Q: The target is O-acetyl-ADP-ribose deacetylase: MQRFSIVKGDIVKAKTDAIVNAANTSLLGGGGVDGAIHRAAGEELLEECKSLNGCERGEAKITKGYNLKANYVIHTPGPIWRGGKWGEDELLKNCYENSLRLAKENGLKTVAFPSISTGVYCFPVERAAKIAVNVICSFLQLDTSLEKVIMICFDEDTKEAYINAFEEYKGKDFV
The starting design is a 75-residue minibinder: SLKKLTAEEKEELYDLYKRDPREVVKALEKRFGADIIKDFEEKSPRFISLLGSAPKSFDDFMDGFLQAMDAFEQQ

In silico complex, binder last:
């Protein structure tokens, strides 16, 4: 059963058990997806985030979703792209792995991801998509508890990169 | 219009910051106009405070800068 899908949309409106927030290390909000999530969730999200005392890049922490349609938010600060020589690939891999693990540990069944670090952090989108797809699909091959993972892409160019990465991933499984 | 920074541009900006934060202000005004610093003072006081304090890591500086730029671009 295919439990991974790639769509264009607004992650704030996702009705999954959790949405993932491409956060900064303070967890106190920012621009892009992070700003949109905080605005939609309301002020209580910020208050809970303050109690977490930040989060290191590659790690993940969970909060309630408050006024979001999702029940929870998983906050994960991704790498800032510096050309690929500072462990950015490993940090991005860790964001996806730790977010998926945290969802499983909390008994969640459905999770929506944004494209982590491909906004103002400028991780190259094709490279990021390959890492994300590999982590998510490999996790789902071993895990039976998650029913659905959705990659919610803000624009068509990002969605195309994820579709291409997914087709590449599927081709490896048949070759 | 404002655009995403390349990896090289990020390193250049961070190197400038480590050398002299006042040069970061001058570079931003030259590239984006004099109003950018006023905008940062109004919308991004954390970044302004960062420029006046002891030098921070690449991650702390770049997070502050990128958030300030994102707020500036949203006008």
């Amino acid at each position: 059963m295919q439990r991974f899908s790639i769509v264009k949309g607004d992650i704030v409106k996702a009705k999954t058990d959790a949405i993932v927030n491409a956060a900064n290390t303070s967890l106190l909000g920012g621009g892009g997806v992070d700003g949109a999530i905080h605005r939609a969730a309301g002020e209580e999200l910020l208050e809970e985030c303050k109690s977490l005392n930040g989060c290191e890049r590659g790690e993940a922490k969970i909060t309630k979703g408050y006024n979001l349609k999702a029940n929870y938010v998983i906050h994960t600060p991704g790498p800032i792209w510096r050309g690929g020589k500072w462990g950015e690939d490993e940090l991005l891999k860790n964001c996806y792995e730790n977010s998926l693990r945290l969802a499983k540990e909390n008994g969640l069944k459905t999770v929506a991801f944004p494209s982590i670090s491909t906004g103002v952090y400028c991780f190259p989108v094709e490279r990021a998509a390959k890492i994300a797809v590999n982590v998510i699909c490999s996790f789902l091959q071993l895990d039976t508890s998650l029913e659905k993972v959705i990659m919610i892409c803000f624009d068509e160019d990002t969605k195309e990169a994820y579709i291409n990465a997914f087709e590449e991933y599927k081709g490896k499984d048949f070759v | 219009s404002l655009k995403k920074l390349t990896a090289e541009e990020k390193e250049e900006l961070y190197d400038l910051y480590k050398r002299d934060p006042r040069e970061v202000v001058k570079a931003l005004e030259k590239r984006f106009g004099a109003d950018i610093i006023k905008d940062f003072e109004e919308k991004s006081p954390r970044f302004i405070s960062l420029l006046g304090s002891a030098p921070k890591s690449f991650d702390d500086f770049m997070d502050g800068f990128l958030q300030a730029m994102d707020a500036f671009e949203q006008q």
Where do they meet?

A: On the target's loops. From binder helix 5, Asp59 and Asp63 form salt bridges with target Arg57, while Phe58, Met62 and Leu66 cover target Ile80, Arg82 and Tyr121. Binder helix 1 and the loop before it add contacts, including a salt bridge from Glu11 to target Arg82. Every structure, gain, loss and neutral effect here is computed, not measured.

Q: What does p.Lys4Thr/p.Phe58Glu do to the binder?

A: It is predicted to impair binding. Binder Lys4 originally rests on target Cys122, and Phe58 on target Ile80 and Arg82, but the variant cannot be placed reliably. Either edit could be responsible, and the starting design stays.

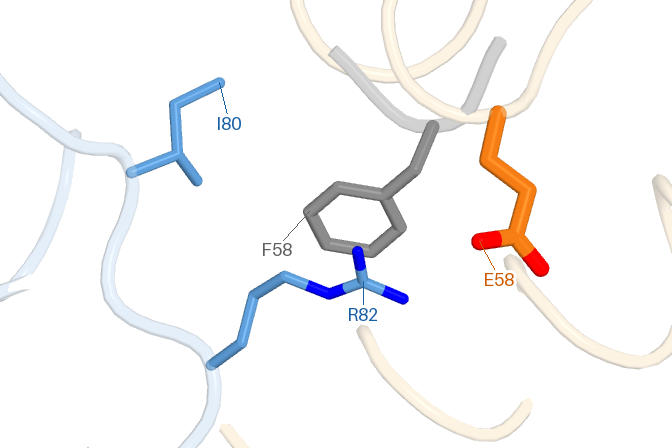
The p.Phe58Glu edit, overlaid on the earlier pose, with the old side chain gray, the new one orange and target Ile80 and Arg82 blue. Each close-up shows one of several predicted models, with close polar atoms joined by dashes; only those that persist from model to model count as bonds in the text.

Q: What about p.Glu41Leu?

A: The calculation favors it, and it is carried forward. Neither side chain at this helix 3 position keeps contact with the target. Elsewhere, binder Asp63 gains contact with target Ile80, and binder Asp70 meets target Gly31 and hydrogen-bonds to the Gly32 backbone. The effect seems indirect, and the contacts do not reveal its cause.

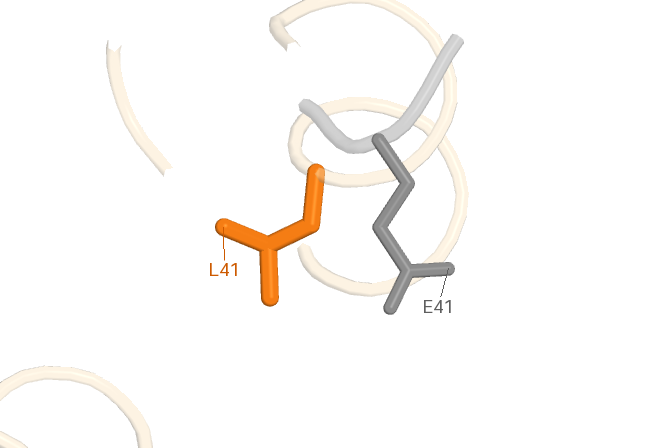
The p.Glu41Leu edit, with the old binder overlaid on the new pose and no target residue near enough to draw.

Q: How does p.Asp70Tyr fare?

A: It is disfavored relative to the best design so far. Binder Asp70, in helix 5, lies against target Gly31 and Val120 and bonds to the Gly32 backbone. With tyrosine, the pose becomes uncertain, perhaps because the ring is too bulky so near the target's main chain.

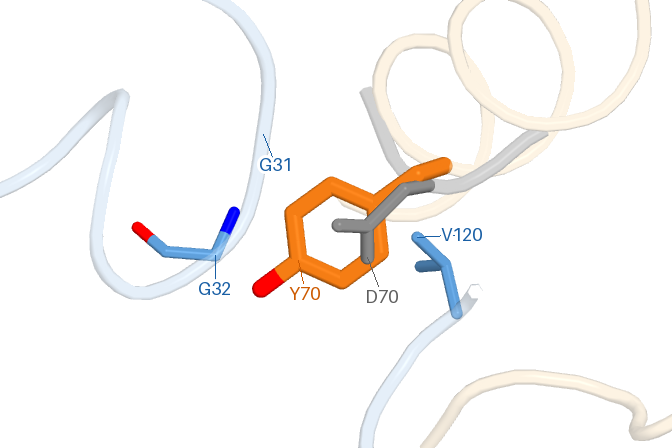
The p.Asp70Tyr edit beside target Gly31, Gly32 and Val120.

Q: And p.Lys3Phe/p.Phe58Arg?

A: This pair is predicted to impair binding severely. Binder Lys3 only grazes target Val120 and Cys122, whereas Phe58 leans on target Arg82. No dependable pose emerges afterward. Repulsion between the arginines is plausible, though the edits are not separated.

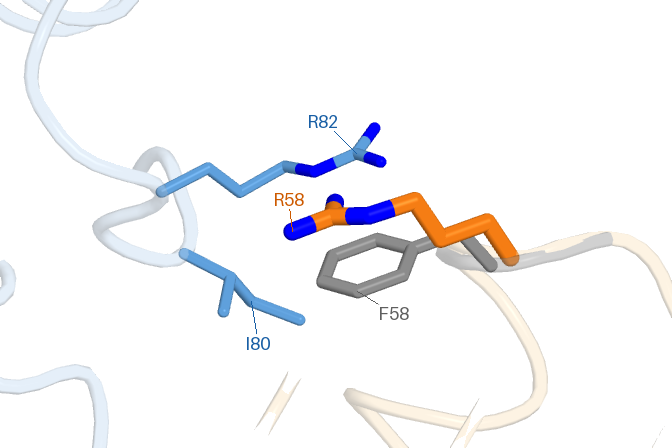
The p.Phe58Arg edit near target Ile80 and Arg82, overlaid on the earlier pose.

Q: What happens with p.Met62Leu/p.Asp63Thr?

A: The calculation strongly disfavors it. Both original binder residues touch target Ile80, and Asp63 also pairs with target Arg57 and hydrogen-bonds to Tyr121. The variant's placement is unresolved. Threonine removes the charge and leucine replaces a flexible chain with a branched one, so either could disturb the fit.

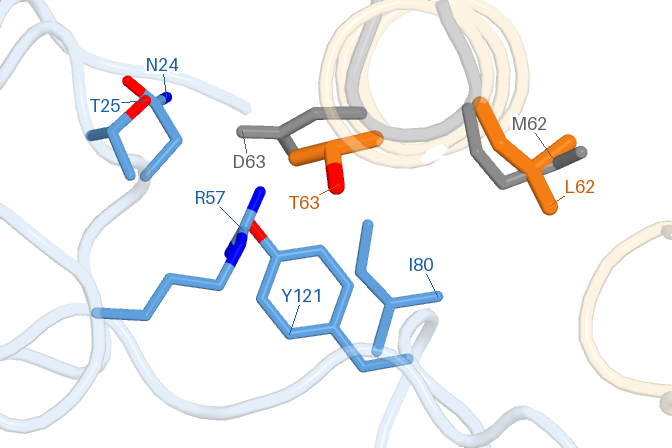
The p.Met62Leu/p.Asp63Thr edits on the earlier pose, with target Asn24, Thr25, Arg57, Ile80 and Tyr121.

Q: What is the outcome for p.Gln67Asn/p.Asp70Tyr?

A: Binding is predicted to be impaired. Binder Gln67, in helix 5, contacts target Asn24 and hydrogen-bonds to Tyr121 and the Gly31 backbone, while the shorter Asn67 only brushes that region. Binder Tyr70 lies against target Gly31, Gly32 and Val120 without aspartate's hydrogen bond. The result resembles that of Tyr70 alone.

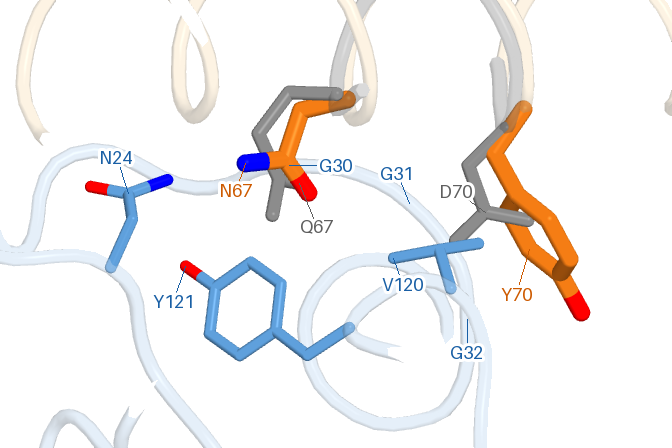
The p.Gln67Asn/p.Asp70Tyr edits with target Asn24, Gly30, Gly31, Gly32, Val120 and Tyr121.

Q: And for p.Gln67Asn/p.Gln74Asp?

A: It is predicted to improve binding, so both edits join Leu41. Binder Asn67 keeps contact with target Asn24 but lacks glutamine's hydrogen bonds. Farther along helix 5, Gln74 hardly reaches target Gly32, whereas Asp74 hydrogen-bonds to its backbone. Binder Lys4 gains contact with target Cys122, and binder Asp63 gains a hydrogen bond to target Thr25 while losing its packing against Tyr121. A carboxylate suits an exposed backbone amide, but neither edit can be credited alone.

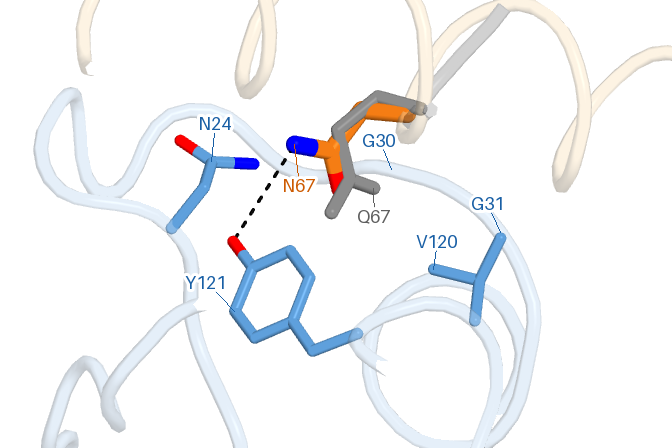
The p.Gln67Asn edit with target Asn24, Gly30, Gly31, Val120 and Tyr121.

Q: What does p.Lys4Leu/p.Phe58His do?

A: It is heavily disfavored by the calculation. Beforehand, binder Lys4 touches target Gly119 and Cys122, and Phe58 touches target Arg82. Afterward, there is no trustworthy pose. Histidine's smaller, more polar ring may be a poor substitute, although losing the lysine could also matter.

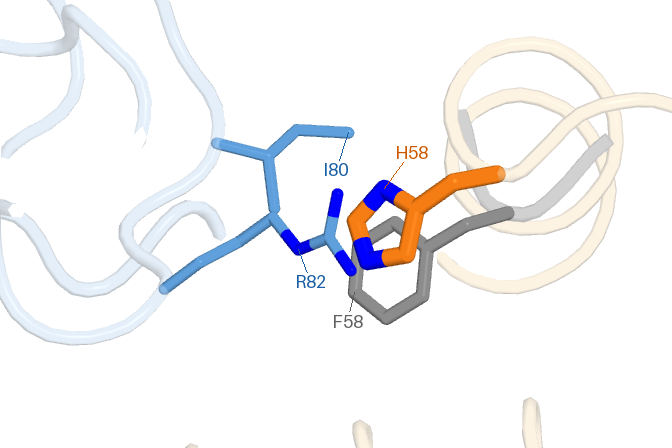
The p.Phe58His edit beside target Ile80 and Arg82.

Q: How about p.Leu2Phe/p.Asp63Glu?

A: The calculation strongly favors it, making it the best design so far. Binder loop position 2 has no lasting target contact either way. Binder Glu63 keeps the salt bridge to target Arg57 and the hydrogen bond to Thr25. It leaves target Ile80 and Tyr121, settling against Asn24 and Thr25 and bonding to the Thr25 backbone too. Glutamate's extra reach is a likely explanation, though Phe2 may contribute indirectly.

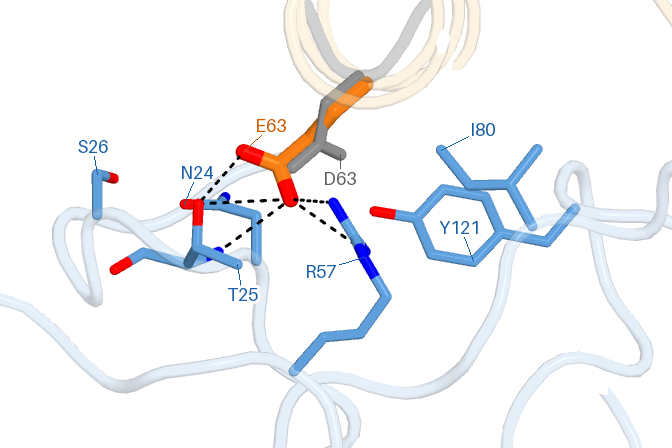
The p.Asp63Glu edit among target Asn24, Thr25, Ser26, Arg57, Ile80 and Tyr121.

Q: What follows from p.Lys3Gly/p.Glu63Arg?

A: It is predicted to impair binding greatly. Binder Lys3 has no persistent contact to lose, but Glu63 engages target Asn24, Thr25 and Arg57. The variant lacks a reliable pose, plausibly because a positive charge now faces that arginine.

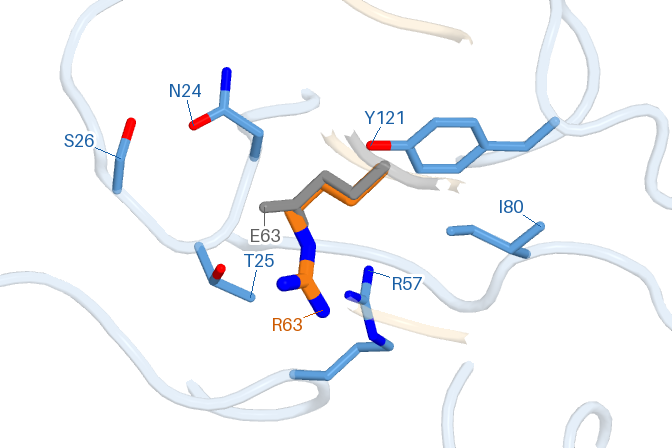
The p.Glu63Arg edit on the earlier pose, with target Asn24, Thr25, Ser26, Arg57, Ile80 and Tyr121.

Q: And from p.Lys10Phe/p.Asp70Val?

A: This variant is strongly disfavored. Binder Lys10, in helix 1, lies along target Ile80 and hydrogen-bonds to the backbones of Trp81 and Tyr121, while binder Asp70 bonds to target Gly32. Neither new side chain can make such bonds, which may be why the pose is uncertain.

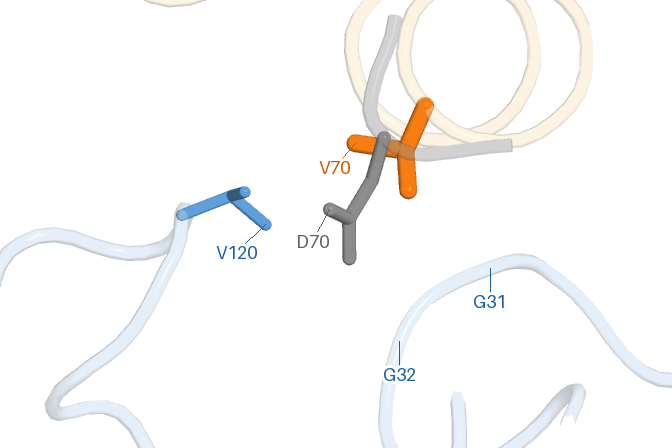
The p.Asp70Val edit beside target Gly31, Gly32 and Val120.

Q: How does p.Ala7Thr/p.Asp59Trp compare?

A: The calculation disfavors it by a wide margin. Binder Ala7, in helix 1, sits against target Arg82, and Asp59 pairs with target Arg57. The variant cannot be positioned with confidence. Crowding at either site or the missing negative charge could explain that.

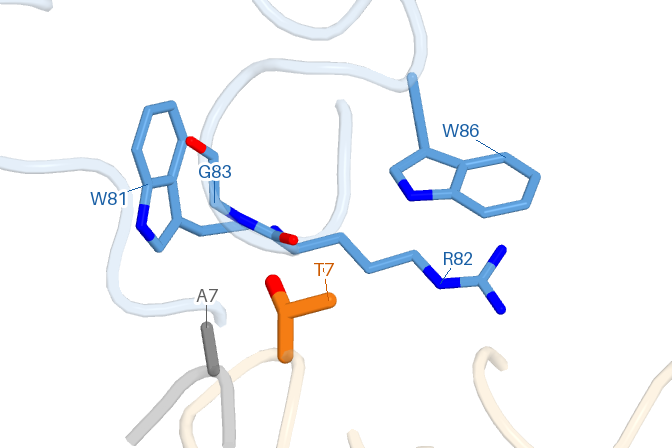
The p.Ala7Thr edit on the earlier pose, with target Trp81, Arg82, Gly83 and Trp86.

Q: What about p.Lys3Gln/p.Asp70Gln?

A: Predicted binding is about unchanged, and the edits are not kept. Binder position 3 still has no steady partner. Binder Gln70 touches target Gly31, Gly32 and Val120 without aspartate's backbone bond. Binder Met69 gains contact with target Val120, while binder Asn67 loses a hydrogen bond to target Tyr121 that it makes in the best design so far.

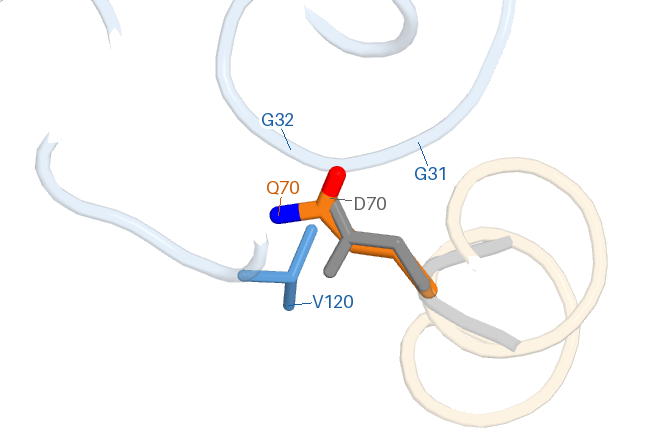
The p.Asp70Gln edit beside target Gly31, Gly32 and Val120.

Q: What does p.Asp59Glu/p.Glu63Gln give?

A: It is predicted to impair binding sharply. Both original binder acids form salt bridges with target Arg57, and the variant has no well-defined pose. The edits look conservative, but one shifts a charge and the other removes one, suggesting that this pairing is sensitive to geometry, charge or both.

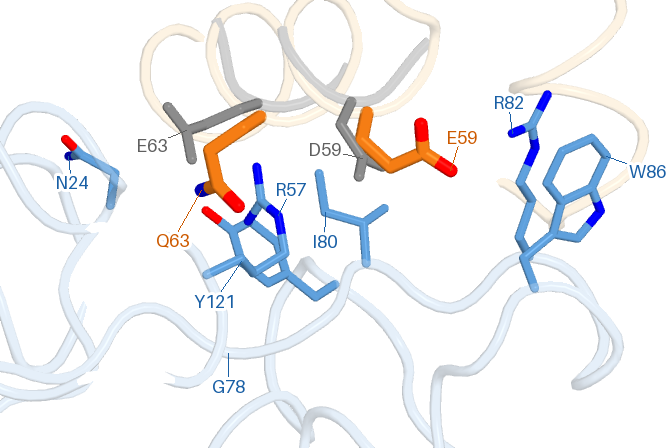
The p.Asp59Glu/p.Glu63Gln edits on the earlier pose, with target residues including Asn24, Arg57, Ile80, Arg82 and Tyr121.

Q: And p.Glu63Asp/p.Asp70Tyr?

A: It is strongly disfavored by the calculation. Binder Asp63 still pairs with target Arg57 and bonds to Thr25 and Tyr121, but lacks glutamate's packing on target Asn24 and Thr25 and its backbone bond. Binder Tyr70 again loses the bond to target Gly32. Tyrosine alone carries a milder penalty in an earlier design, which hints that length at position 63 matters.

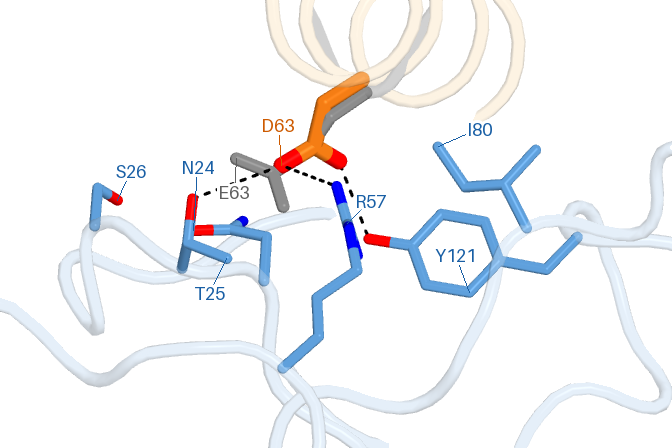
The p.Glu63Asp edit among target Asn24, Thr25, Ser26, Arg57, Ile80 and Tyr121.

Q: How does p.Lys10Tyr/p.Asp74Phe fare?

A: Binding is predicted to be greatly impaired. Binder Lys10 bonds to the target backbone at Trp81 and Tyr121, and binder Asp74 does so at Gly32. With aromatic replacements, no convincing pose is found. Lost backbone bonds or added bulk at either position may be the cause.

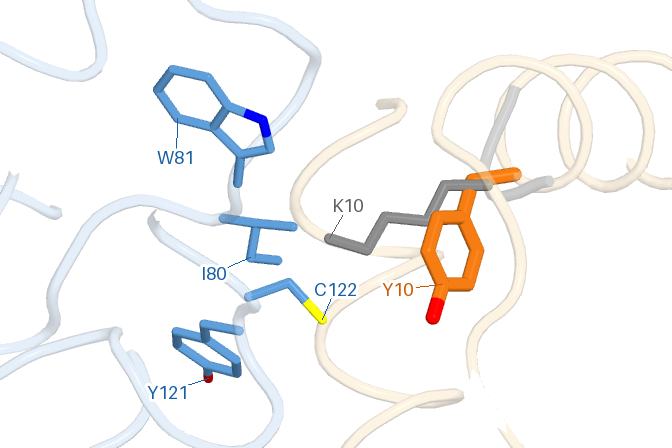
The p.Lys10Tyr edit with target Ile80, Trp81, Tyr121 and Cys122.

Q: What does p.Asp70Gln do alone?

A: It is roughly neutral in the calculation, so Asp70 stays. Binder Gln70 touches target Gly31, Gly32 and Val120 but gives up the Gly32 hydrogen bond. That bond and the charge therefore seem dispensable, pointing to size or shape as tyrosine's problem.

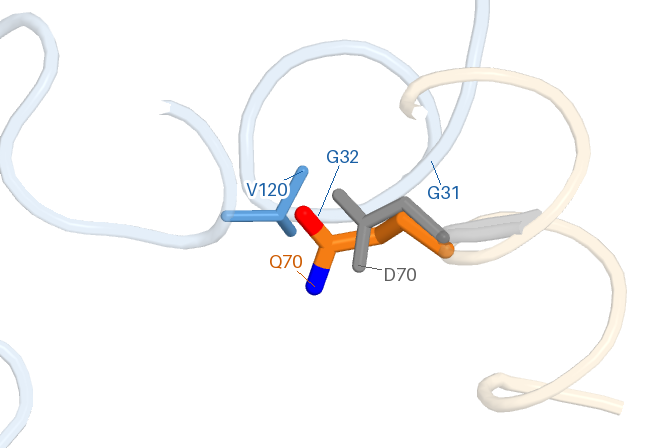
The p.Asp70Gln edit with target Gly31, Gly32 and Val120.

Q: And p.Phe58Leu?

A: The calculation strongly disfavors it. Binder Phe58 lies against target Arg82, and with leucine the placement becomes unreliable. Hydrophobicity alone appears insufficient. A broad, nonpolar ring may suit arginine's flat guanidinium group, which also fits the glutamate, arginine and histidine variants.

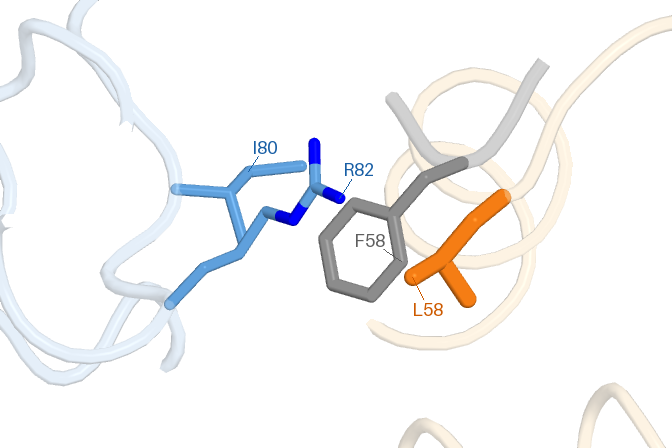
The p.Phe58Leu edit beside target Ile80 and Arg82.

Q: Which design is best overall?

A: The one carrying p.Leu2Phe/p.Glu41Leu/p.Asp63Glu/p.Gln67Asn/p.Gln74Asp. It is strongly favored over the start, and its interface is confidently predicted.
Its sequence is: SFKKLTAEEKEELYDLYKRDPREVVKALEKRFGADIIKDFLEKSPRFISLLGSAPKSFDDFMEGFLNAMDAFEDQ

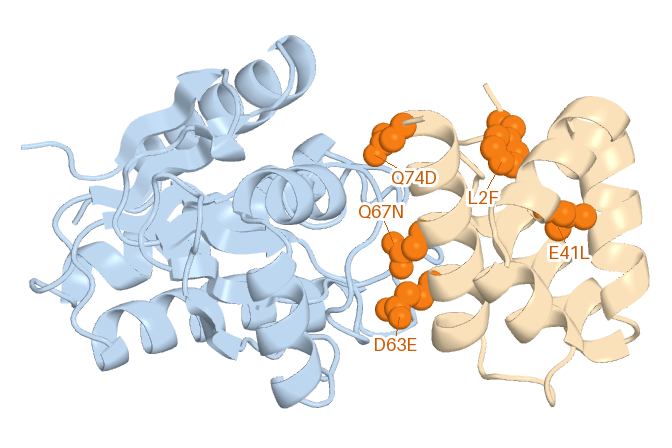
The whole final complex, with the target pale blue, the binder pale orange and side chains that differ from the start as orange spheres.

Q: What does this target want from a binder?

A: The predictions favor a helix presenting acids at binder positions 59 and 63 to target Arg57, with glutamate at 63 also reaching target Asn24 and Thr25. They favor phenylalanine at binder position 58 against target Arg82, and apparently lysine at 10 for the target backbone at Trp81 and Tyr121. Binder Asn67 and Asp74 are favored together, facing target Asn24 and Gly32, and binder Leu41 is favored away from the interface.

Binder Lys4, Ala7, Glu11, Met62 and Leu66 complete the modelled interface, though none is tested alone. Position 70 accepts aspartate or glutamine. The predictions argue against tyrosine there and against replacing Phe58. With less certainty, because the evidence comes from paired edits, they also discourage removing the negative charge at 59 or 63 and putting aromatic rings at 10 or 74.